User: What surface of the target does this nanobody cover? The target is a bacterial histidine triad nucleotide-binding protein.

Target sequence: MGCLFCNIINGKTPATKVYEDDTVFAFEDIHPQAPVHVLIVPKIHAERIEDLNSNNSFMMADVFLAVKEVAKIKGIDQKGYRVIINNGKSSGQVIWHIHVHVLGGKDNLGPMLLR

Starting nanobody: QVQLQESGGGLVQPGGSLRLSCIASGRTFSIALVGWFRQVPGKERTFVSGITLAKGTTYYVNSVKGRFTISRDRAKNTVYLQMNSLKPEDTAVYYCAAFERGGPTTYWGQGTQVTVSS

Here is the predicted structure of the unmutated complex.
């Protein structure tokens, strides 16, 4: 059984593409939690942050640069947005491929960190 | 399904140059990026330089910027690492690696020794 996000990257499973380059793929979340909710994934597969090492960590720079491109494409770069990585079971990660959520398109996304 | 063969290593004096080659064969259309890594005995293999196969975007660690140049010849399925101004600390086994597009697999070559000493 293959990875859902690898299947999306390779065109085996449909998704609404937002951005793609040689190392990164970005697509719409099918259950959006904000007017803009995009998932950004490295094309090189790693399940969790703990799987990053000196051989593959360079890909995360590309992922964060793609956040800028997605924010521009979606028109949220000036107003601001939230970037979330859910890492591991306790955070609610269910797809075992590192992915970054970009959430935006509202005046106030509300707090995630309580005082 | 992807085989990598490195060549071009050897013994060179400080300040000298070498050109490494990595020839890929097999199902190479599934590869997003080729990189060069190096390893000294007793230490982890570390990233040196990489190039994406579609657009040719290049990556370098800071310690080699300005001295090393990565390039590719798409017709020959070959990636090169031109290493200039070599220093003793560049001494290592150099490995070529190919990273699968949309998958977990990394293919490695057998390595080629680079030795920089007087």
């Amino acid at each position: 059984m293959g990875c859902l996000f690898c299947n999306i990257i390779n065109g085996k499973t449909p998704a609404t593409k937002v951005y793609e380059d040689d190392t990164v793929f970005a697509f719409e979340d099918i259950h959006p939690q904000a007017p803009v909710h995009v998932l950004i994934v490295p094309k090189i597969h790693a399940e969790r942050i703990e799987d990053l090492n000196s051989n593959n960590s360079f890909m995360m720079a590309d992922v964060f640069l793609a956040v800028k491109e997605v924010a521009k494409i979606k028109g949220i770069d000036q107003k601001g947005y939230r970037v979330i990585i859910n890492n591991g079971k306790s955070s609610g990660q269910v797809i075992w491929h590192i992915h970054v959520h970009v959430l935006g398109g509202k005046d106030n996304l509300g707090p995630m960190l309580l005082r | 399904q992807v085989q990598l063969q490195e060549s071009g290593g050897g013994l060179v004096q400080p300040g000298g140059s070498l050109r490494l080659s990595c020839i890929a064969s097999g199902r190479t259309f599934s590869i997003a990026l080729v990189g060069w890594f190096r390893q000294v005995p007793g230490k982890e293999r570390t990233f040196v330089s990489g190039i994406t196969l579609a657009k040719g975007t290049t990556y370098y660690v800071n310690s080699v910027k300005g001295r090393f140049t990565i390039s590719r010849d798409r017709a020959k399925n070959t990636v090169y690492l031109q290493m200039n101004s070599l220093k003793p600390e560049d001494t290592a086994v150099y490995y070529c690696a190919a990273f699968e597009r949309g998958g977990p697999t990394t293919y490695w070559g057998q390595g080629t020794q680079v030795t920089v000493s007087s």

Model: It covers a hydrophobic patch around target I44 and F58, bordered by acidic E20, D22 and D62 and polar N10, H45 and N55. The binder's CDR1 and CDR3 meet the patch, CDR2 faces the two aspartates, and framework residues lie against target N55 and F58. Numbering runs sequentially along each chain, not by an antibody scheme. All structures and binding effects here are model predictions, so experiments might show something different.

User: What does G103F do to the binder?

Model: Predicted binding is reduced. G103 in CDR3 makes a backbone-to-backbone hydrogen bond with target H45, whereas the phenylalanine candidate cannot be placed reliably. A ring may not fit where the backbones approach so closely.

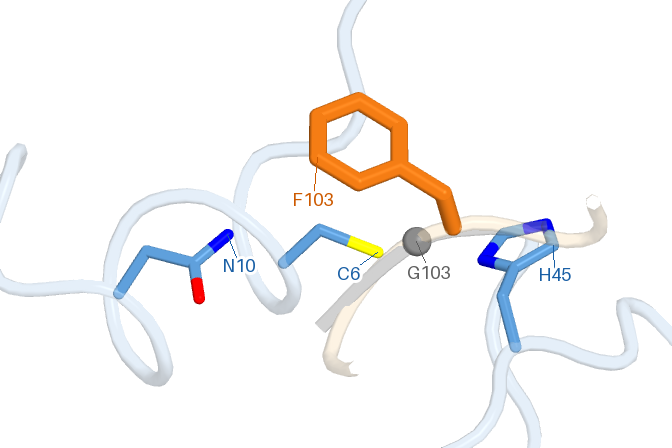
G103F beside target C6, N10 and H45, with the old side chain in gray, the new one in orange and target residues in blue. Only one of the repeated predictions is pictured each time, with dashes for its possible hydrogen bonds; the text counts only contacts that most of the models share.

User: And L33Y in CDR1?

Model: It is inferior by the score. Binder L33 rests against target F58, and with tyrosine the binding arrangement becomes uncertain. The larger side chain may crowd the patch.

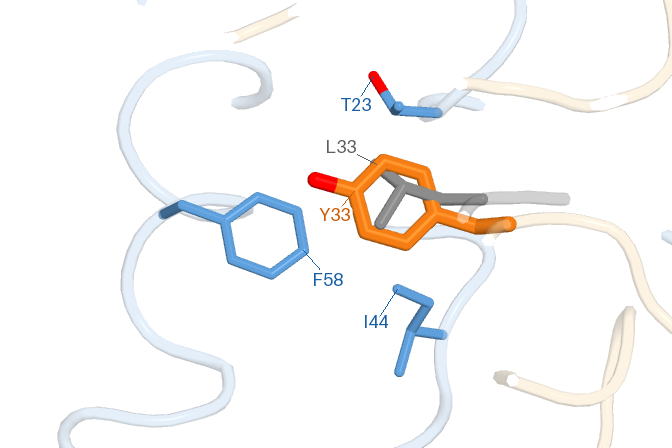
L33Y with target T23, I44 and F58.

User: What about T52S in CDR2?

Model: This candidate is predicted to bind more weakly. Threonine both touches target D22 and hydrogen-bonds to it. Serine keeps a hydroxyl but yields no dependable structure for the complex, suggesting that threonine's methyl helps with fit or orientation.

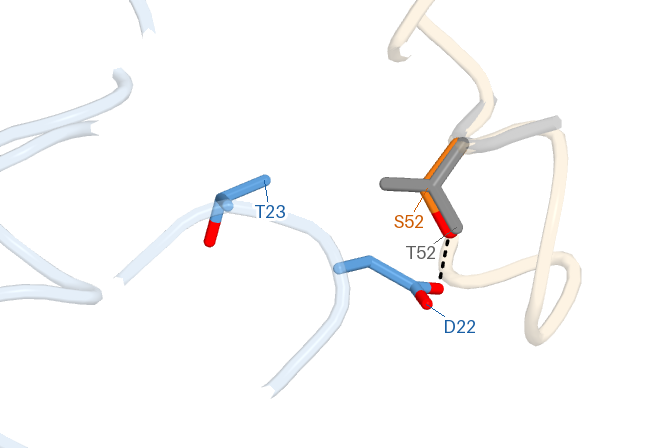
T52S beside target D22 and T23.

User: How does F99L in CDR3 fare?

Model: Predicted binding is reduced. Binder F99 lies across target I44 and F58, while the leucine candidate has no clear placement. Leucine is also hydrophobic, so the ring's shape probably matters.

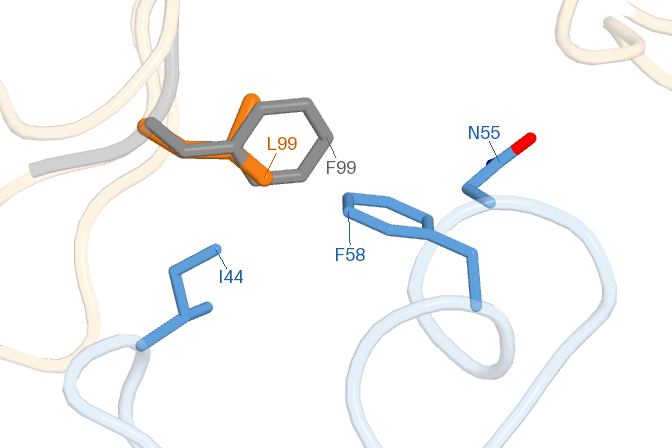
F99L among target I44, N55 and F58.

User: What happens with T52I/Y59L?

Model: The pair is inferior by the score. It removes the CDR2 hydroxyls that hydrogen-bond to target D22 and D62, and the new contacts are uncertain. Plain hydrocarbon may suit this acidic edge poorly, though the two effects cannot be separated.

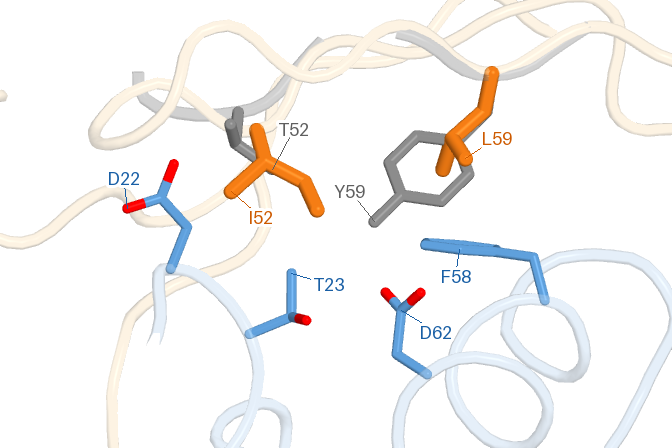
T52I/Y59L laid onto the earlier design's pose, with target D22, T23, F58 and D62.

User: And L33F?

Model: Weaker binding is predicted. Leucine's contact with target F58 gives way to an unresolved arrangement. Since tyrosine behaves similarly, ring bulk is a likelier problem than the hydroxyl.

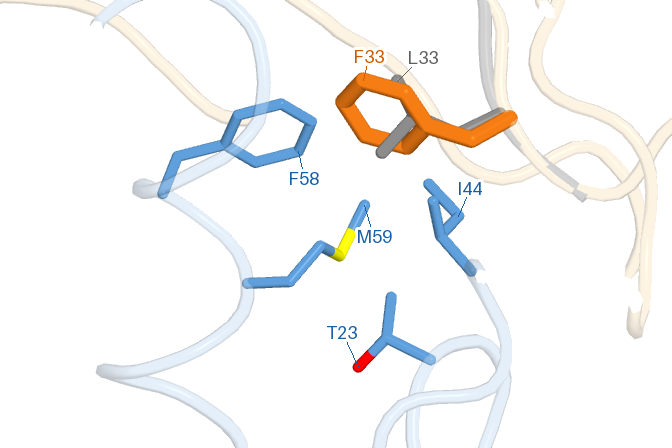
L33F with target T23, I44, F58 and M59.

User: What does K55M in CDR2 do?

Model: It reduces predicted binding. Binder K55 leans against target D22 and hydrogen-bonds to it through the backbone. Methionine could in principle keep that bond, but its position is uncertain, leaving the cause open.

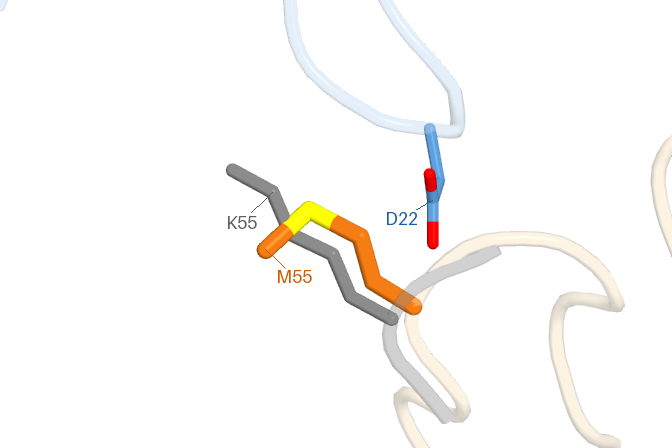
K55M next to target D22.

User: How about G103E?

Model: It is inferior by the score. Glycine's backbone bond to target H45 cannot be confirmed with glutamate, as the complex is poorly defined. Two very different side chains both do worse, which suggests a need for glycine's small size or flexibility.

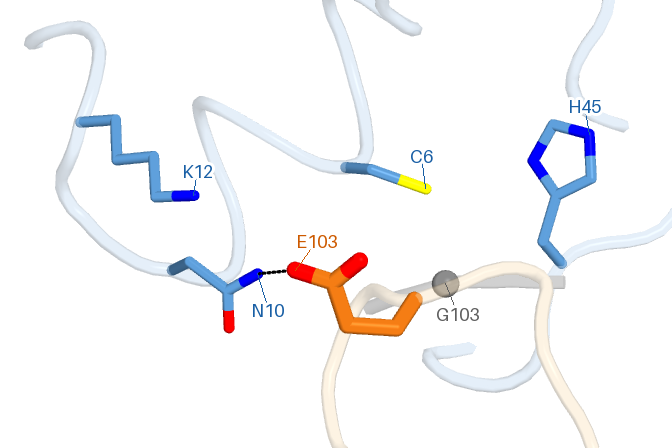
G103E near target C6, N10, K12 and H45.

User: And F99E/P104F?

Model: Predicted binding is reduced. In CDR3, F99 covers target I44 and F58 while P104 rests on target H45, and the candidate has no trustworthy placement. Burying a charge on the patch may be costly, but either substitution could be responsible.

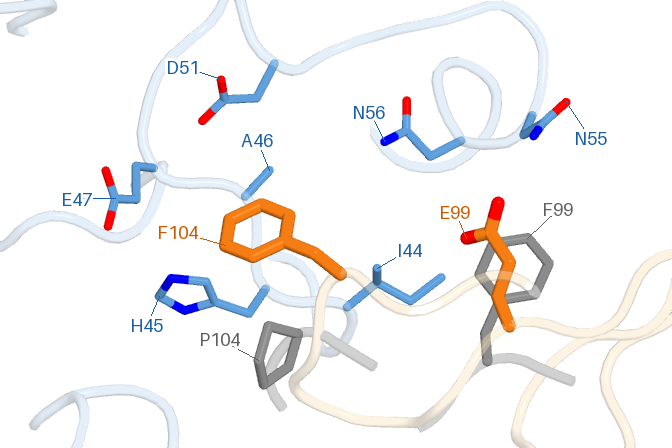
F99E/P104F with target residues including I44, H45 and N55.

User: What about L33I?

Model: Predicted binding is improved, so this candidate replaces the starting design as the incumbent. Isoleucine keeps the contact with target F58 and adds target T23 and I44. Elsewhere, binder Y59 now meets target F58, and binder F99 reaches target N55. Branching nearer the backbone seems to fit the patch better without adding bulk.

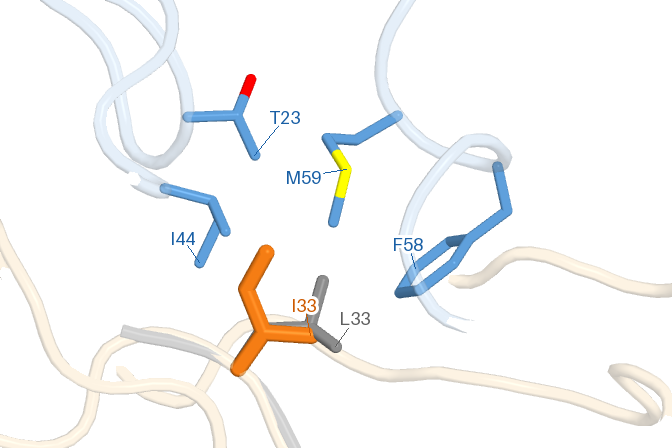
L33I among target T23, I44, F58 and M59.

User: With L33I carried forward, what does F99P do?

Model: It is predicted to bind far more weakly. The ring spanning target I44, N55 and F58 is gone, and no reliable arrangement emerges. Proline offers less surface and may also distort CDR3.

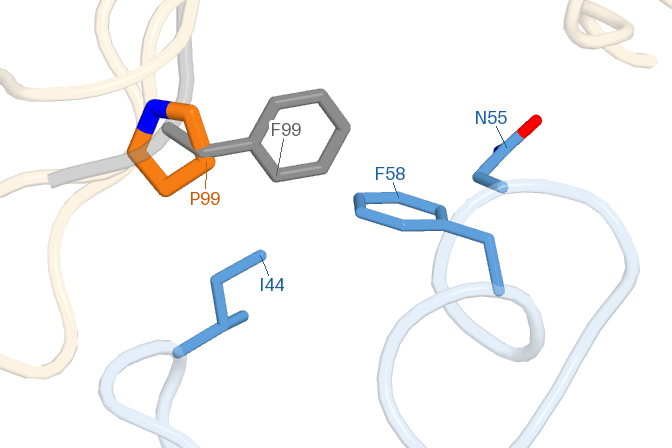
F99P with target I44, N55 and F58.

User: And G102M?

Model: Predicted binding is greatly reduced. The backbone of binder G102 hydrogen-bonds to target N10 and to the backbone of target K43. The methionine candidate's contacts are uncertain, but a side chain plausibly obstructs this close approach of CDR3.

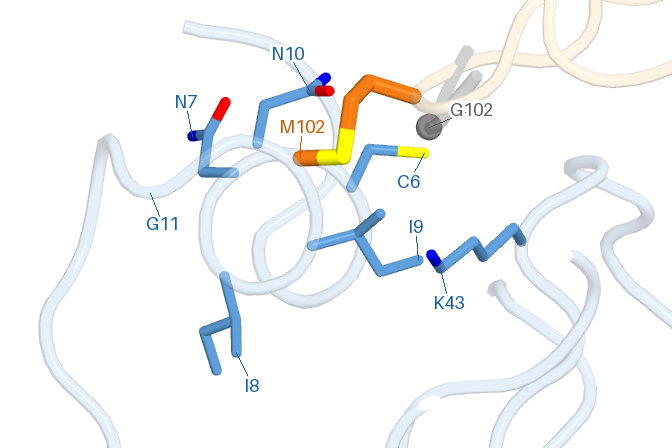
G102M laid onto the earlier design's pose, near target I9, N10 and K43.

User: How does F99W/R101L fare?

Model: It is far inferior by the score. In the incumbent, binder R101 forms a salt bridge with target E20, hydrogen-bonds to target N10 and the I9 backbone, and lies along target I9 and K43. Leucine cannot supply those polar side-chain interactions, while tryptophan enlarges the ring on the patch. Both may contribute, and the resulting complex is too uncertain to interpret.

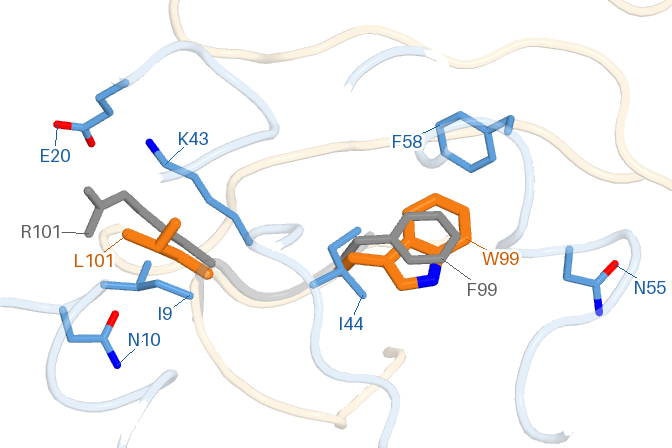
F99W/R101L with target I9, N10, E20, I44 and F58.

User: What about K55N/R101N?

Model: Predicted binding is reduced. Asparagine at binder position 55 keeps the contacts with target D22 and adds a hydrogen bond. Binder N101, however, only grazes target I9 and K43, losing arginine's hydrogen bonds and salt bridge. That loss probably outweighs both the new bond and any relief from repulsion by target K43, although neither substitution is isolated.

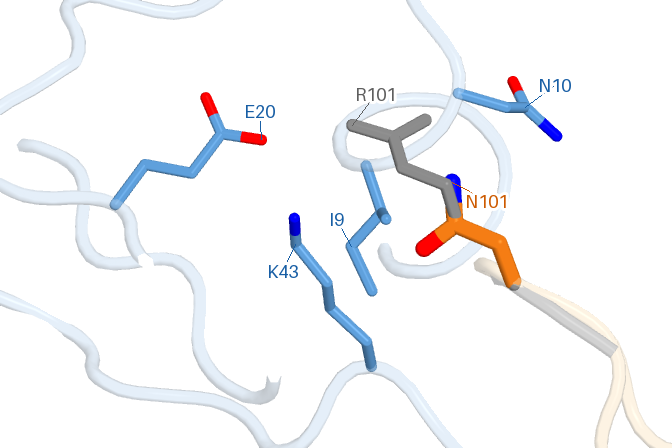
R101N beside target I9, N10, E20 and K43.

User: And F99W alone?

Model: This candidate is predicted to bind more weakly. Tryptophan still touches target I44 and F58 but no longer N55, and binder R101 loses a hydrogen bond to target N10. The larger ring may shift the loop. The steeper fall with F99W/R101L suggests that removing arginine carries an additional cost.

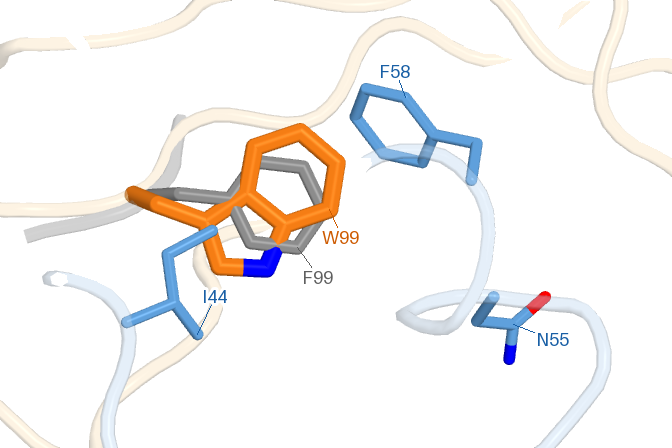
F99W against target I44, N55 and F58.

User: What happens with K55G/T106I?

Model: Predicted binding is greatly improved, and both substitutions join L33I in the incumbent. Glycine gives up lysine's packing against target D22 but keeps the backbone hydrogen bond, and binder Y59 gains a contact with target M59. Position 106 in CDR3 has no consistent contact with the target before or after. These contacts do not readily explain so large a gain. Loop shape may be involved, but neither substitution can be credited alone.

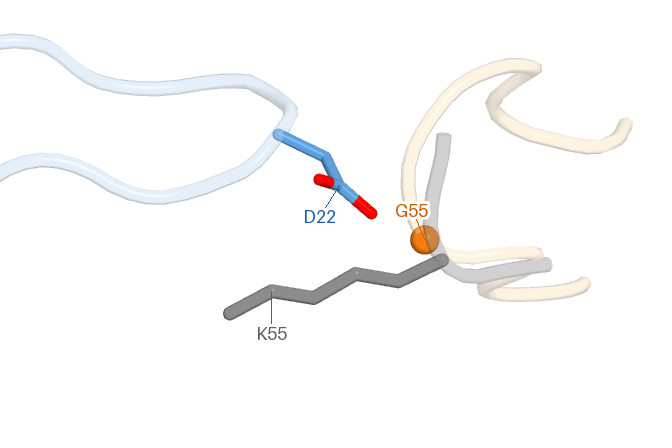
K55G beside target D22.

User: How about Y59E?

Model: It is far inferior by the score. Binder Y59 lies against target F58, M59 and D62 and hydrogen-bonds to D62, whereas glutamate puts a negative charge beside that aspartate. Binder I33, F99 and R101 also lose contact with target M59, N55 and I9 side-on, respectively. Repulsion and lost packing likely outweigh a new hydrogen bond from framework E44 to target S54.

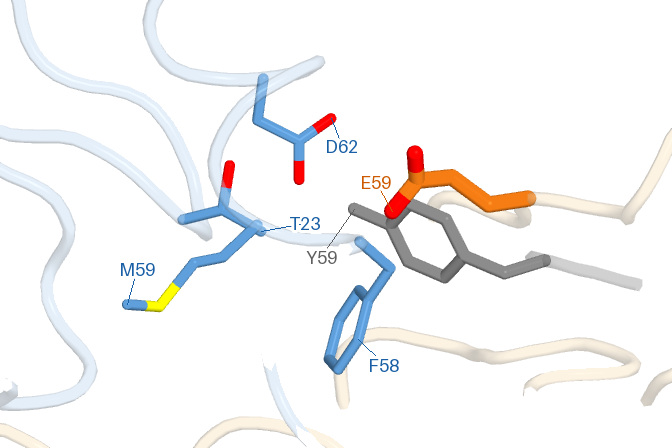
Y59E with target T23, F58, M59 and D62.

User: And T57K in CDR2?

Model: The candidate is predicted to bind more tightly and becomes the incumbent. Threonine only brushes target D22, while lysine forms a salt bridge with target D62. A long, positive side chain appears to suit this acidic edge, at a position with little contact to lose.

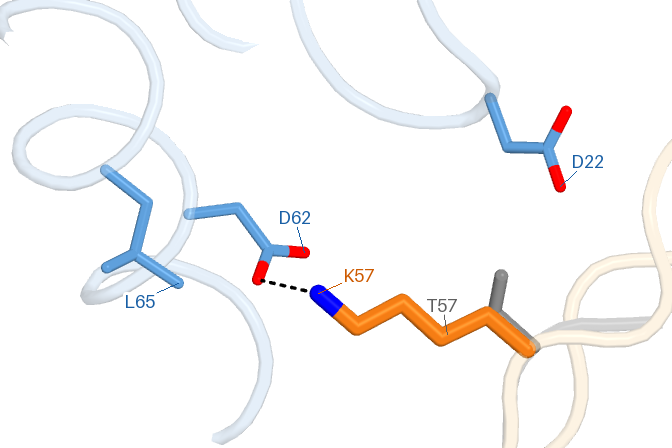
T57K near target D22, D62 and L65.

User: What does Y59L do on that background?

Model: Predicted binding is greatly reduced, so the incumbent stands. Leucine still touches target F58 but loses tyrosine's contacts with target M59 and D62, including the hydrogen bond. Binder I33 and F99 also lose touch with target M59. As leucine is uncharged, this suggests that tyrosine's reach and hydroxyl matter beyond simply avoiding repulsion.

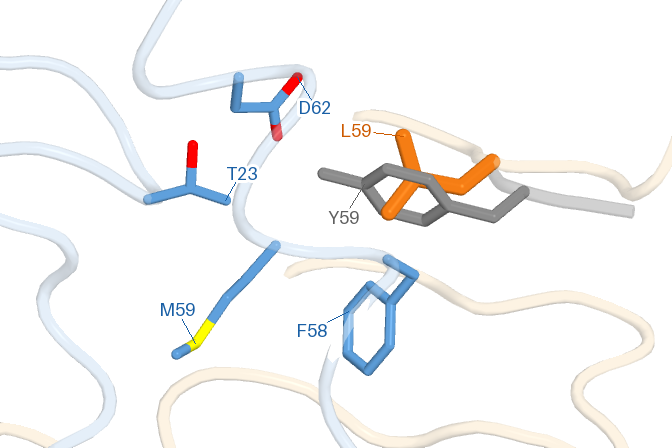
Y59L with target T23, F58, M59 and D62.

User: Which design is best overall, and what does this target want from a binder?

Model: The best carries L33I/K55G/T57K/T106I. It is far superior to the start by the score, and its interface is predicted with confidence.

Final nanobody: QVQLQESGGGLVQPGGSLRLSCIASGRTFSIAIVGWFRQVPGKERTFVSGITLAGGKTYYVNSVKGRFTISRDRAKNTVYLQMNSLKPEDTAVYYCAAFERGGPTIYWGQGTQVTVSS

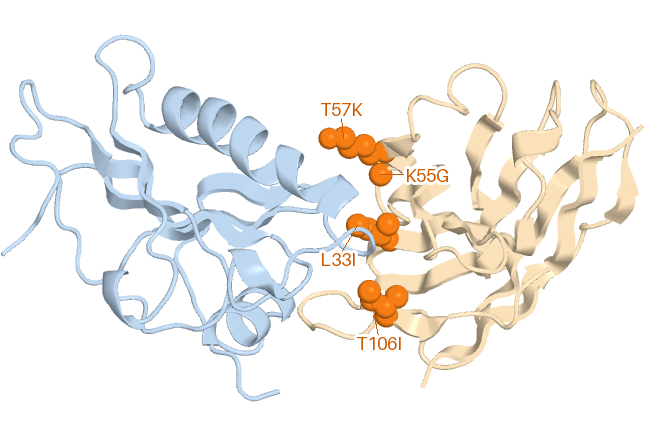
The whole final complex, with the target in pale blue, the binder in pale orange and side chains that differ from the start as orange spheres.

The predictions favor closely fitted hydrophobic side chains over target I44, F58 and M59, namely isoleucine at binder position 33 and phenylalanine at 99. Around them, framework F47 meets target F58, while framework F37 and W108 meet target N55.

Along the acidic edge, they favor hydrogen-bond donors and a well-placed positive charge: binder T52 for target D22, and binder Y59 and K57 for target D62. In CDR3, they favor R101 reaching target E20 and N10, followed by glycines at 102 and 103 whose backbones bond to target K43 and H45. Binder G55 and I106 are supported only as a pair.

In the binder, the predictions argue against aromatic rings at 33, a larger ring or a nonaromatic residue at 99, bulky replacements for the glycines at 102 and 103, trimming T52 to serine, and exchanging Y59 for leucine or an acid.